Designing a minibinder against a HEPN domain protein

Binding to exposed β-strands poses a mixed chemical problem: their backbone offers hydrogen bonds, while greasy and charged side chains sit close together and need different partners. Our target, a HEPN domain-containing protein from the DPANN group, presents such a site. All structures and binding outcomes here are computed predictions, not assay results.

Target sequence: MKEIRIVLDRANELIKRADHMFYITYPLIKDNKLIITMAENISNGMSHAMDAILMYERLYKRISIYPEDFNVKMGIFRDSIAKRYNIEKEHINLIRDLKMFLEERKNSGAEFMKNDKYAFFNQKQELKSLGLDRIKQNLNMSKEFIRKVNGILTNVTTRF

Starting binder sequence: ESDVSFRISENFLNSPNRREKMEEIAKKLLSLIEAGGESPYGTDTTDPLDKEELEDFYEKLKKAL

Predicted structure:
Amino acid sequence: MKEIRIVLDRANELIKRADHMFYITYPLIKDNKLIITMAENISNGMSHAMDAILMYERLYKRISIYPEDFNVKMGIFRDSIAKRYNIEKEHINLIRDLKMFLEERKNSGAEFMKNDKYAFFNQKQELKSLGLDRIKQNLNMSKEFIRKVNGILTNVTTRF
Amino acid sequence: ESDVSFRISENFLNSPNRREKMEEIAKKLLSLIEAGGESPYGTDTTDPLDKEELEDFYEKLKKAL
Repeated sequence: MKEIRIVLDRANELIKRADHMFYITYPLIKDNKLIITMAENISNGMSHAMDAILMYERLYKRISIYPEDFNVKMGIFRDSIAKRYNIEKEHINLIRDLKMFLEERKNSGAEFMKNDKYAFFNQKQELKSLGLDRIKQNLNMSKEFIRKVNGILTNVTTRF
Repeated sequence: ESDVSFRISENFLNSPNRREKMEEIAKKLLSLIEAGGESPYGTDTTDPLDKEELEDFYEKLKKAL
């Protein structure tokens, strides 16, 4: 339980950082690189929240021992956990899609930033982009997701 | 002056076919510019670049060639 709380606390911290960057830091500084930083905090925050539930389900042996591989964890989360806790499909899709976007960015050939947008060409020479409108949507979805995870795990940790 | 709104990765710059890849990207940007920008109905683009943004990207890419 203590390790689960540490992971969940980290998830909450990351989402709070993204929220602060979106509403406070970005409007003041207007540095387009913060778009990627916000996306990273949202992605990592949602991944840590997913990890907290996976660790809880493993503690009570509702799922098998699993490796730390992201794709394996996503499969277990989608197939074995999401239905149990009524987790929105859109939240699962966001975790996968944002992680993929950020991984493609790491290997980009060319990148461009203008007008509150970040764009790059991936290794397949496909144009990908992300801006403040999508960041706001992603942030709101991440808050919904982490609120649900907090509710699930707080009921367990505080019930007794 | 370094253009903080534009960057080419070091891995890409050191590629033996870098010029071909940059020319391929430039052709794609020109195609999108002729279309008036990225389609808002595009499959994977969440905040599409408009025509002026694509033109600026293209100009920066051409200067890097």

The binder has 65 residues, and every residue mentioned with a higher number belongs to the target. The binder's strand pairs with target residues G109 to M113, its second and third helices cover F121 and F112, and a loop lies against K117 and S129. Each mutant is compared with the baseline, the best design so far.

Does R7Q+F12K+E38D cost us any binding? Strand residue R7 forms a salt bridge with E111, F12 in the first helix rests on G109, and loop residue E38 touches L127. Yes, predicted binding falls. Q7 keeps the backbone pairing without the salt bridge, D38 still reaches L127, and K12 loses steady contact. Giving up hydrophobic cover at G109 may contribute.

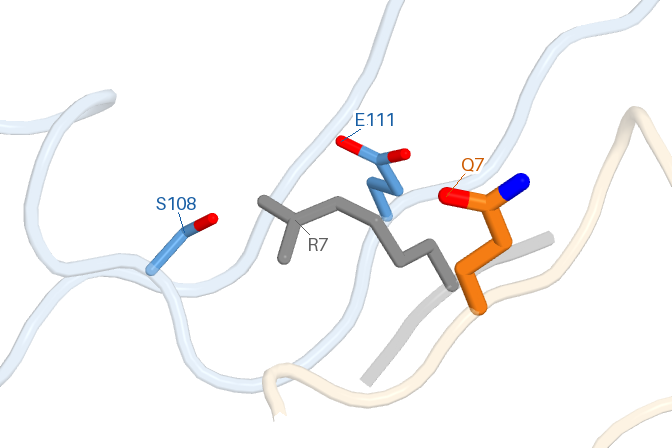
R7Q near target S108 and E111, with the old side chain gray, the new one orange and target residues blue. These views use one predicted model apiece and draw its polar contacts as dashes; the text goes by what most predictions agree on, which may be fewer bonds.

What happens to affinity with S5Y+L49F+D56A? Strand residue S5 pairs with the M113 backbone, loop residue L49 sits against K117, A119 and L127, and D56 in the third helix forms a salt bridge with K114. Predicted affinity falls sharply. Y5 keeps the pairing and F49 adds S129, but the salt bridge disappears and D47 slips from L130 and G131. The lost charge pair and a crowded loop are both plausible causes.

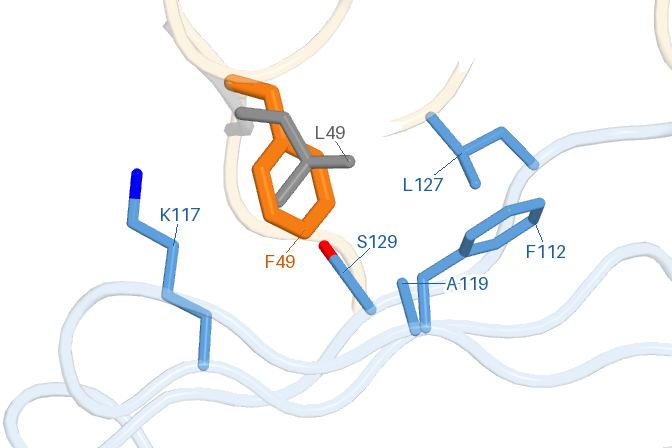
L49F among target F112, K117, A119, L127 and S129.

Is S5L+I8T expected to enhance or reduce affinity? S5 lies against M113, while strand residue I8 only grazes G109 and A110. It is expected to reduce it. L5 keeps serine's contacts, T8 brushes only G109, and S9 stops packing there. These small shifts offer no clear explanation.

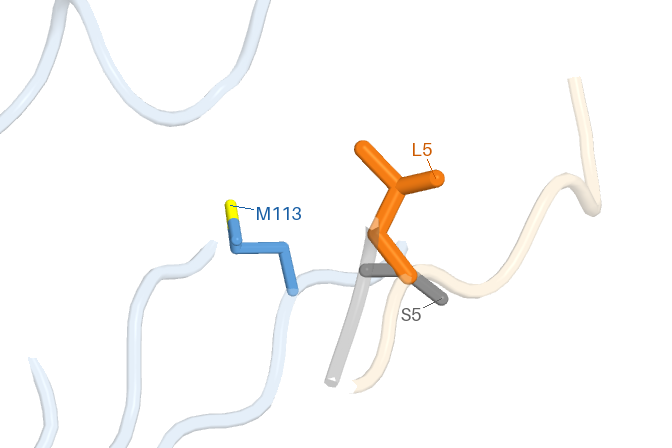
S5L beside target M113.

Is there a binding cost to S9Y+E53Q? S9, just past the strand, hydrogen bonds to the S108 and G109 backbone, and E53 in the third helix engages N115 and the charge of K117. Yes, the predicted loss is large. Y9 trades the S108 bond for one to E111, while Q53 bonds to the K114 and N115 backbone. A neutral amide may be a poor replacement for an acid beside these lysines.

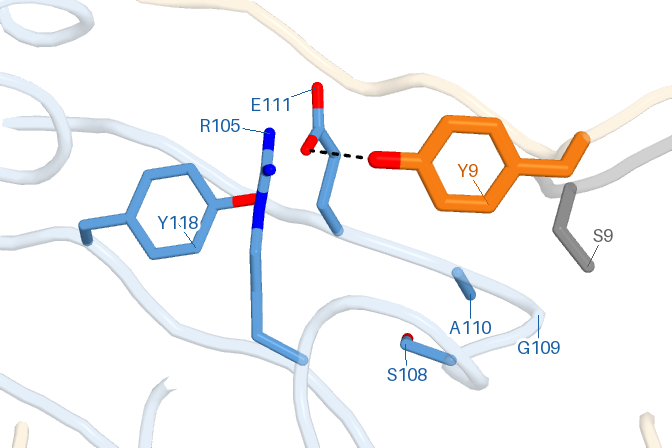
S9Y near target S108, G109 and E111.

How does affinity respond to S5E+F57M? S5 pairs with M113, and F57 in the third helix packs against A110, F112 and F121. Predicted affinity drops steeply. The complex cannot be modelled reliably, so no new contacts can be read and the cause stays open.

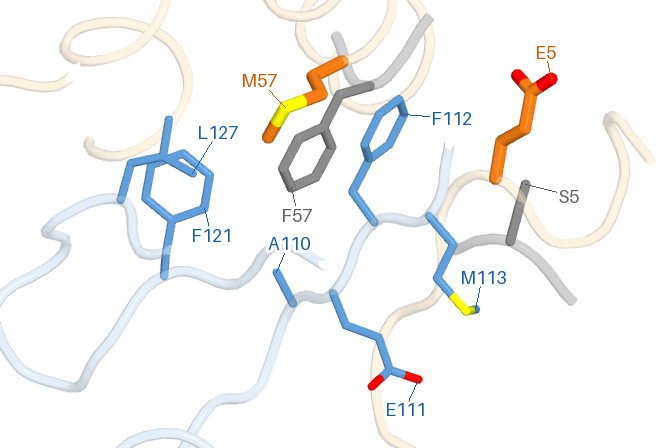
F57M and S5E with target F112, M113 and F121.

Should S9E+F57W strengthen or weaken binding? The original residues contact S108 and G109, and A110, F112 and F121, respectively. It is expected to weaken binding greatly. Again the binder's placement is uncertain. Tryptophan could be too bulky here, or glutamate could be repelled by E111, but both are guesses.

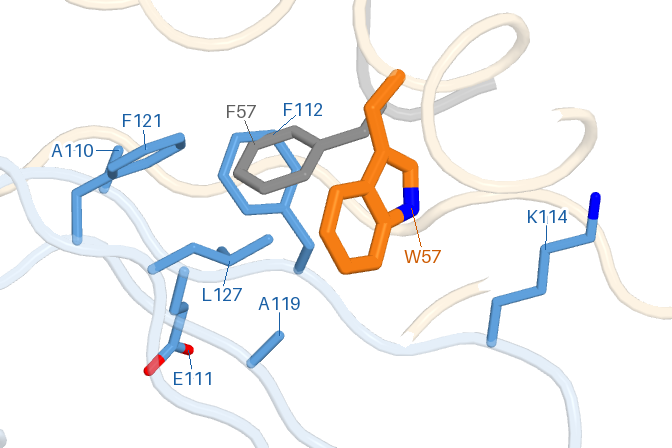
F57W near target A110, F112 and F121.

Do we lose binding with F12L+L32K? F12 covers G109, and L32 in the second helix hardly reaches L127. No, predicted binding holds, and the baseline stays. L12 still covers G109, suggesting that a ring is unnecessary. K32 packs against L127, probably through its hydrocarbon stem.

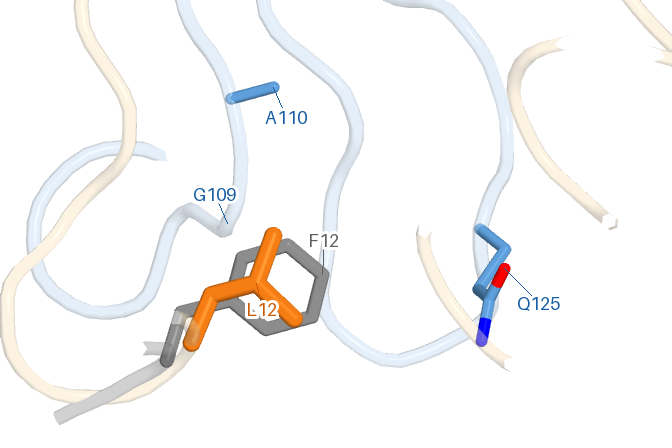
F12L near target G109 and A110.

What does D3P+I25M+D44E do to affinity? Loop residues D3 and D44 have no lasting target contact, while I25 in the second helix touches F121 and Q125. Predicted affinity rises, and all three substitutions enter the baseline. M25 keeps F121 and exchanges Q125 for A110, P3 grazes M113 and K114, and E44 stays clear. Flexible methionine may fit the hydrophobic surface better, or proline may steady the approach to the strand.

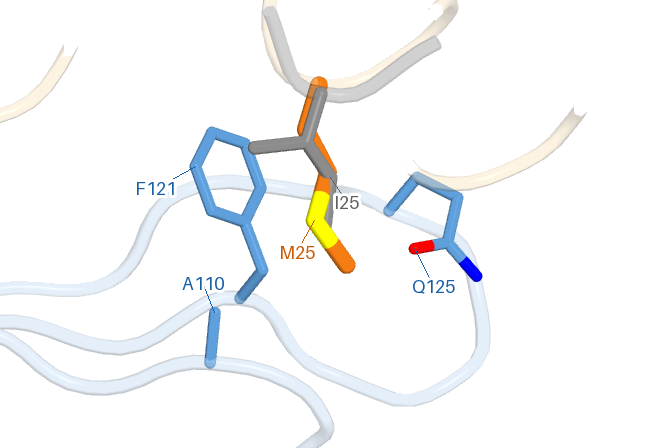
I25M with target A110, F121 and Q125.

Is L49I+D50S likely to raise or lower affinity? In this baseline L49 rests on K117 and A119, and D50 just brushes K117. It is expected to lower it. I49 shifts to L127 and S129, while S50 remains marginal. Branching nearer the backbone may spoil the fit, and removing an acid near K117 could also matter.

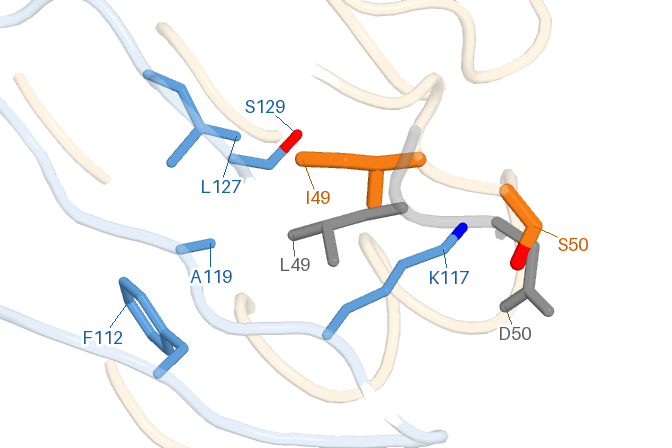
L49I and D50S near target K117, A119, L127 and S129.

Does L29E+E53Q+F57L cost binding? L29 in the second helix touches F121, E53 forms its salt bridge with K117, and F57 meets F112 and F121. Yes, predicted binding falls heavily. L57 keeps both aromatic partners and adds L127, but E29 loses contact and Q53 offers K117 only a neutral partner. A charge beside the hydrophobic patch and the missing salt bridge are the likelier culprits.

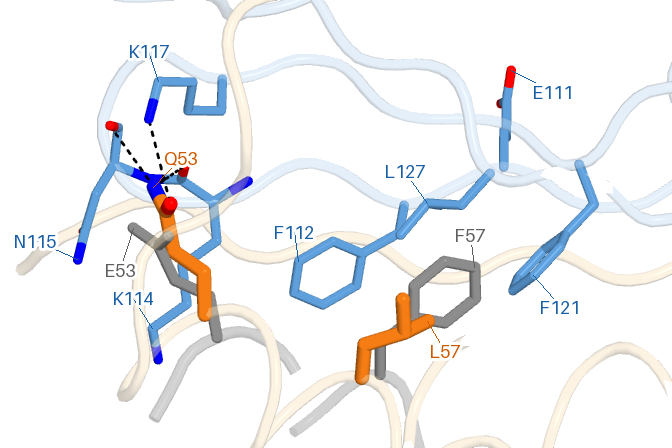
E53Q and F57L with target F112, K114, N115, K117, F121 and L127.

What happens to affinity when E1H+F6M+L54E is introduced? Terminal E1 makes no steady contact, strand residue F6 grazes E111, and L54 in the third helix grazes L127. Predicted affinity falls sharply. M6 packs on F112, while H1 and E54 stay off the target. The contacts explain little, though a charge at 54 might disturb the binder's own core.

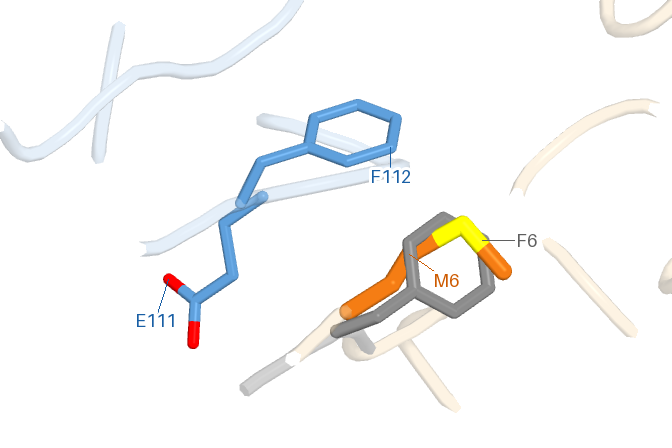
F6M beside target E111 and F112.

Is R7I+F57L expected to enhance or reduce affinity? R7 holds the salt bridge to E111, and F57 lies against F112 and F121. It is expected to enhance it, and both substitutions join the baseline. I7 keeps the backbone bonds and packing at E111, so the salt bridge appears dispensable. L57 again adds L127. Isoleucine favors strand geometry and leucine suits a helix, so either may help.

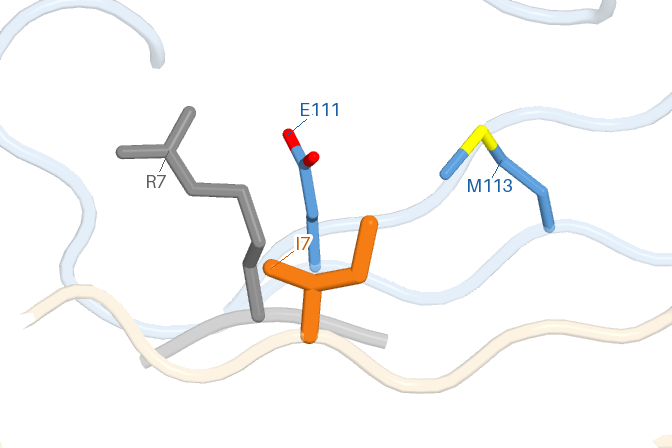
R7I near target E111 and M113.

Do we give up binding with S5R+L57M? S5 pairs with M113, and L57 touches F112, F121 and L127. Yes, predicted binding declines. Both new residues keep those partners, and R5 adds packing on M113, but L49 leaves F112. Methionine may fill the site less snugly, although arginine could equally be responsible.

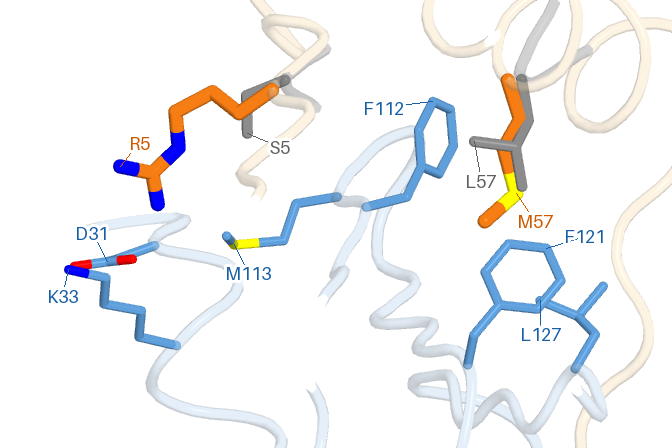
L57M and S5R with target F112, M113, F121 and L127.

Where does affinity go with F6A+I7H+L57M? F6 now packs on F112, I7 pairs with E111, and L57 spans F112, F121 and L127. Predicted affinity goes down steeply. A6 and H7 keep their partners, but M57 loses F121, and L49 loses F112 and A119. Shrinking a ring to a methyl group probably loosens this hydrophobic cluster.

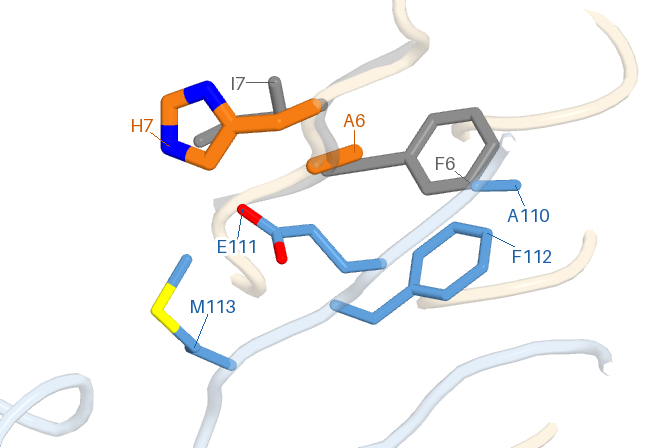
I7H and F6A near target A110, E111 and F112.

Should N14S+L49F+L57M improve or impair binding? N14 in the first helix is off the interface, L49 touches F112, K117, A119, L127 and S129, and L57 shares F112 and L127 while also reaching F121. It is expected to impair binding. S14 stays clear, F49 gains Y118 but loses F112 and L127, and M57 retains only F112. As with the earlier L49F, D47 leaves L130, suggesting that the ring displaces the loop.

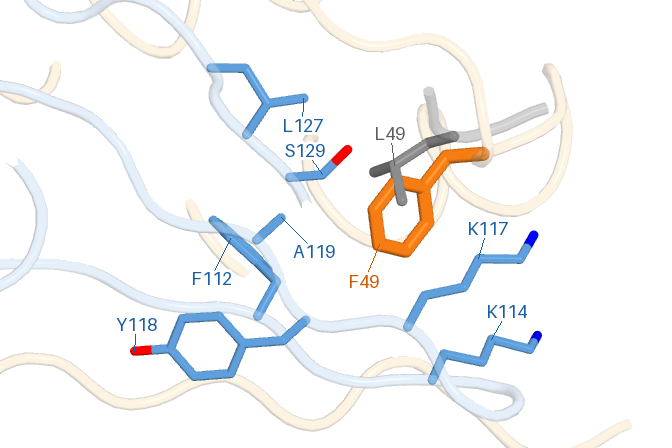
L49F among target F112, K117, Y118, A119, L127 and S129.

Does I8T+T45R carry a binding cost? I8 skims G109 and A110, and loop residue T45 has no stable contact. Yes, predicted binding weakens. T8 packs on A110 and R45 reaches D97, while D47 loses L130. Both mutants containing I8T fare worse, hinting that isoleucine supports the binder's own packing.

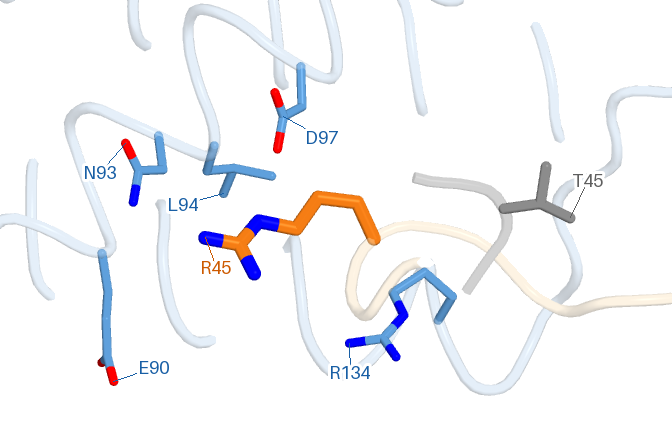
T45R near target D97 and R134, with the old binder laid onto the new pose.

The best design overall carries D3P+I25M+D44E and R7I+F57L. It is predicted to bind better than the starting design, with a confidently modelled interface.

Final binder sequence: ESPVSFIISENFLNSPNRREKMEEMAKKLLSLIEAGGESPYGTETTDPLDKEELEDLYEKLKKAL

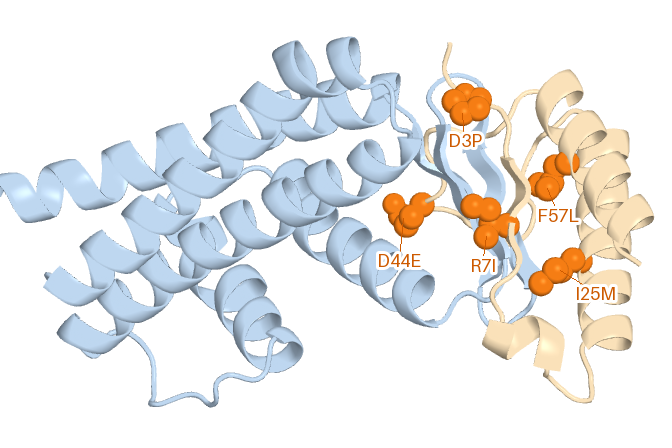
The final complex, with the target pale blue, the binder pale orange and side chains that differ from the start as orange spheres.

No substitution is tested alone, so the advice rests on patterns. The predictions favor a binder strand that pairs with target G109, E111 and M113, with small serines at 5 and 9, isoleucines at 7 and 8, and phenylalanine at 6. Over target F112, A119, F121 and L127 they favor medium-sized hydrophobic side chains: methionine at 25 and leucine at 49 and 57. Position 12 accepts phenylalanine or leucine.

Around that patch, the predictions favor acids at 53 and 56 facing target K117 and K114, and a loop that keeps D47 against S129, L130, G131 and R134. They disfavor mutants that neutralize those acids, enlarge 5 or 9, put charges at 12, 29 or 54, replace L49, or place methionine or tryptophan at 57.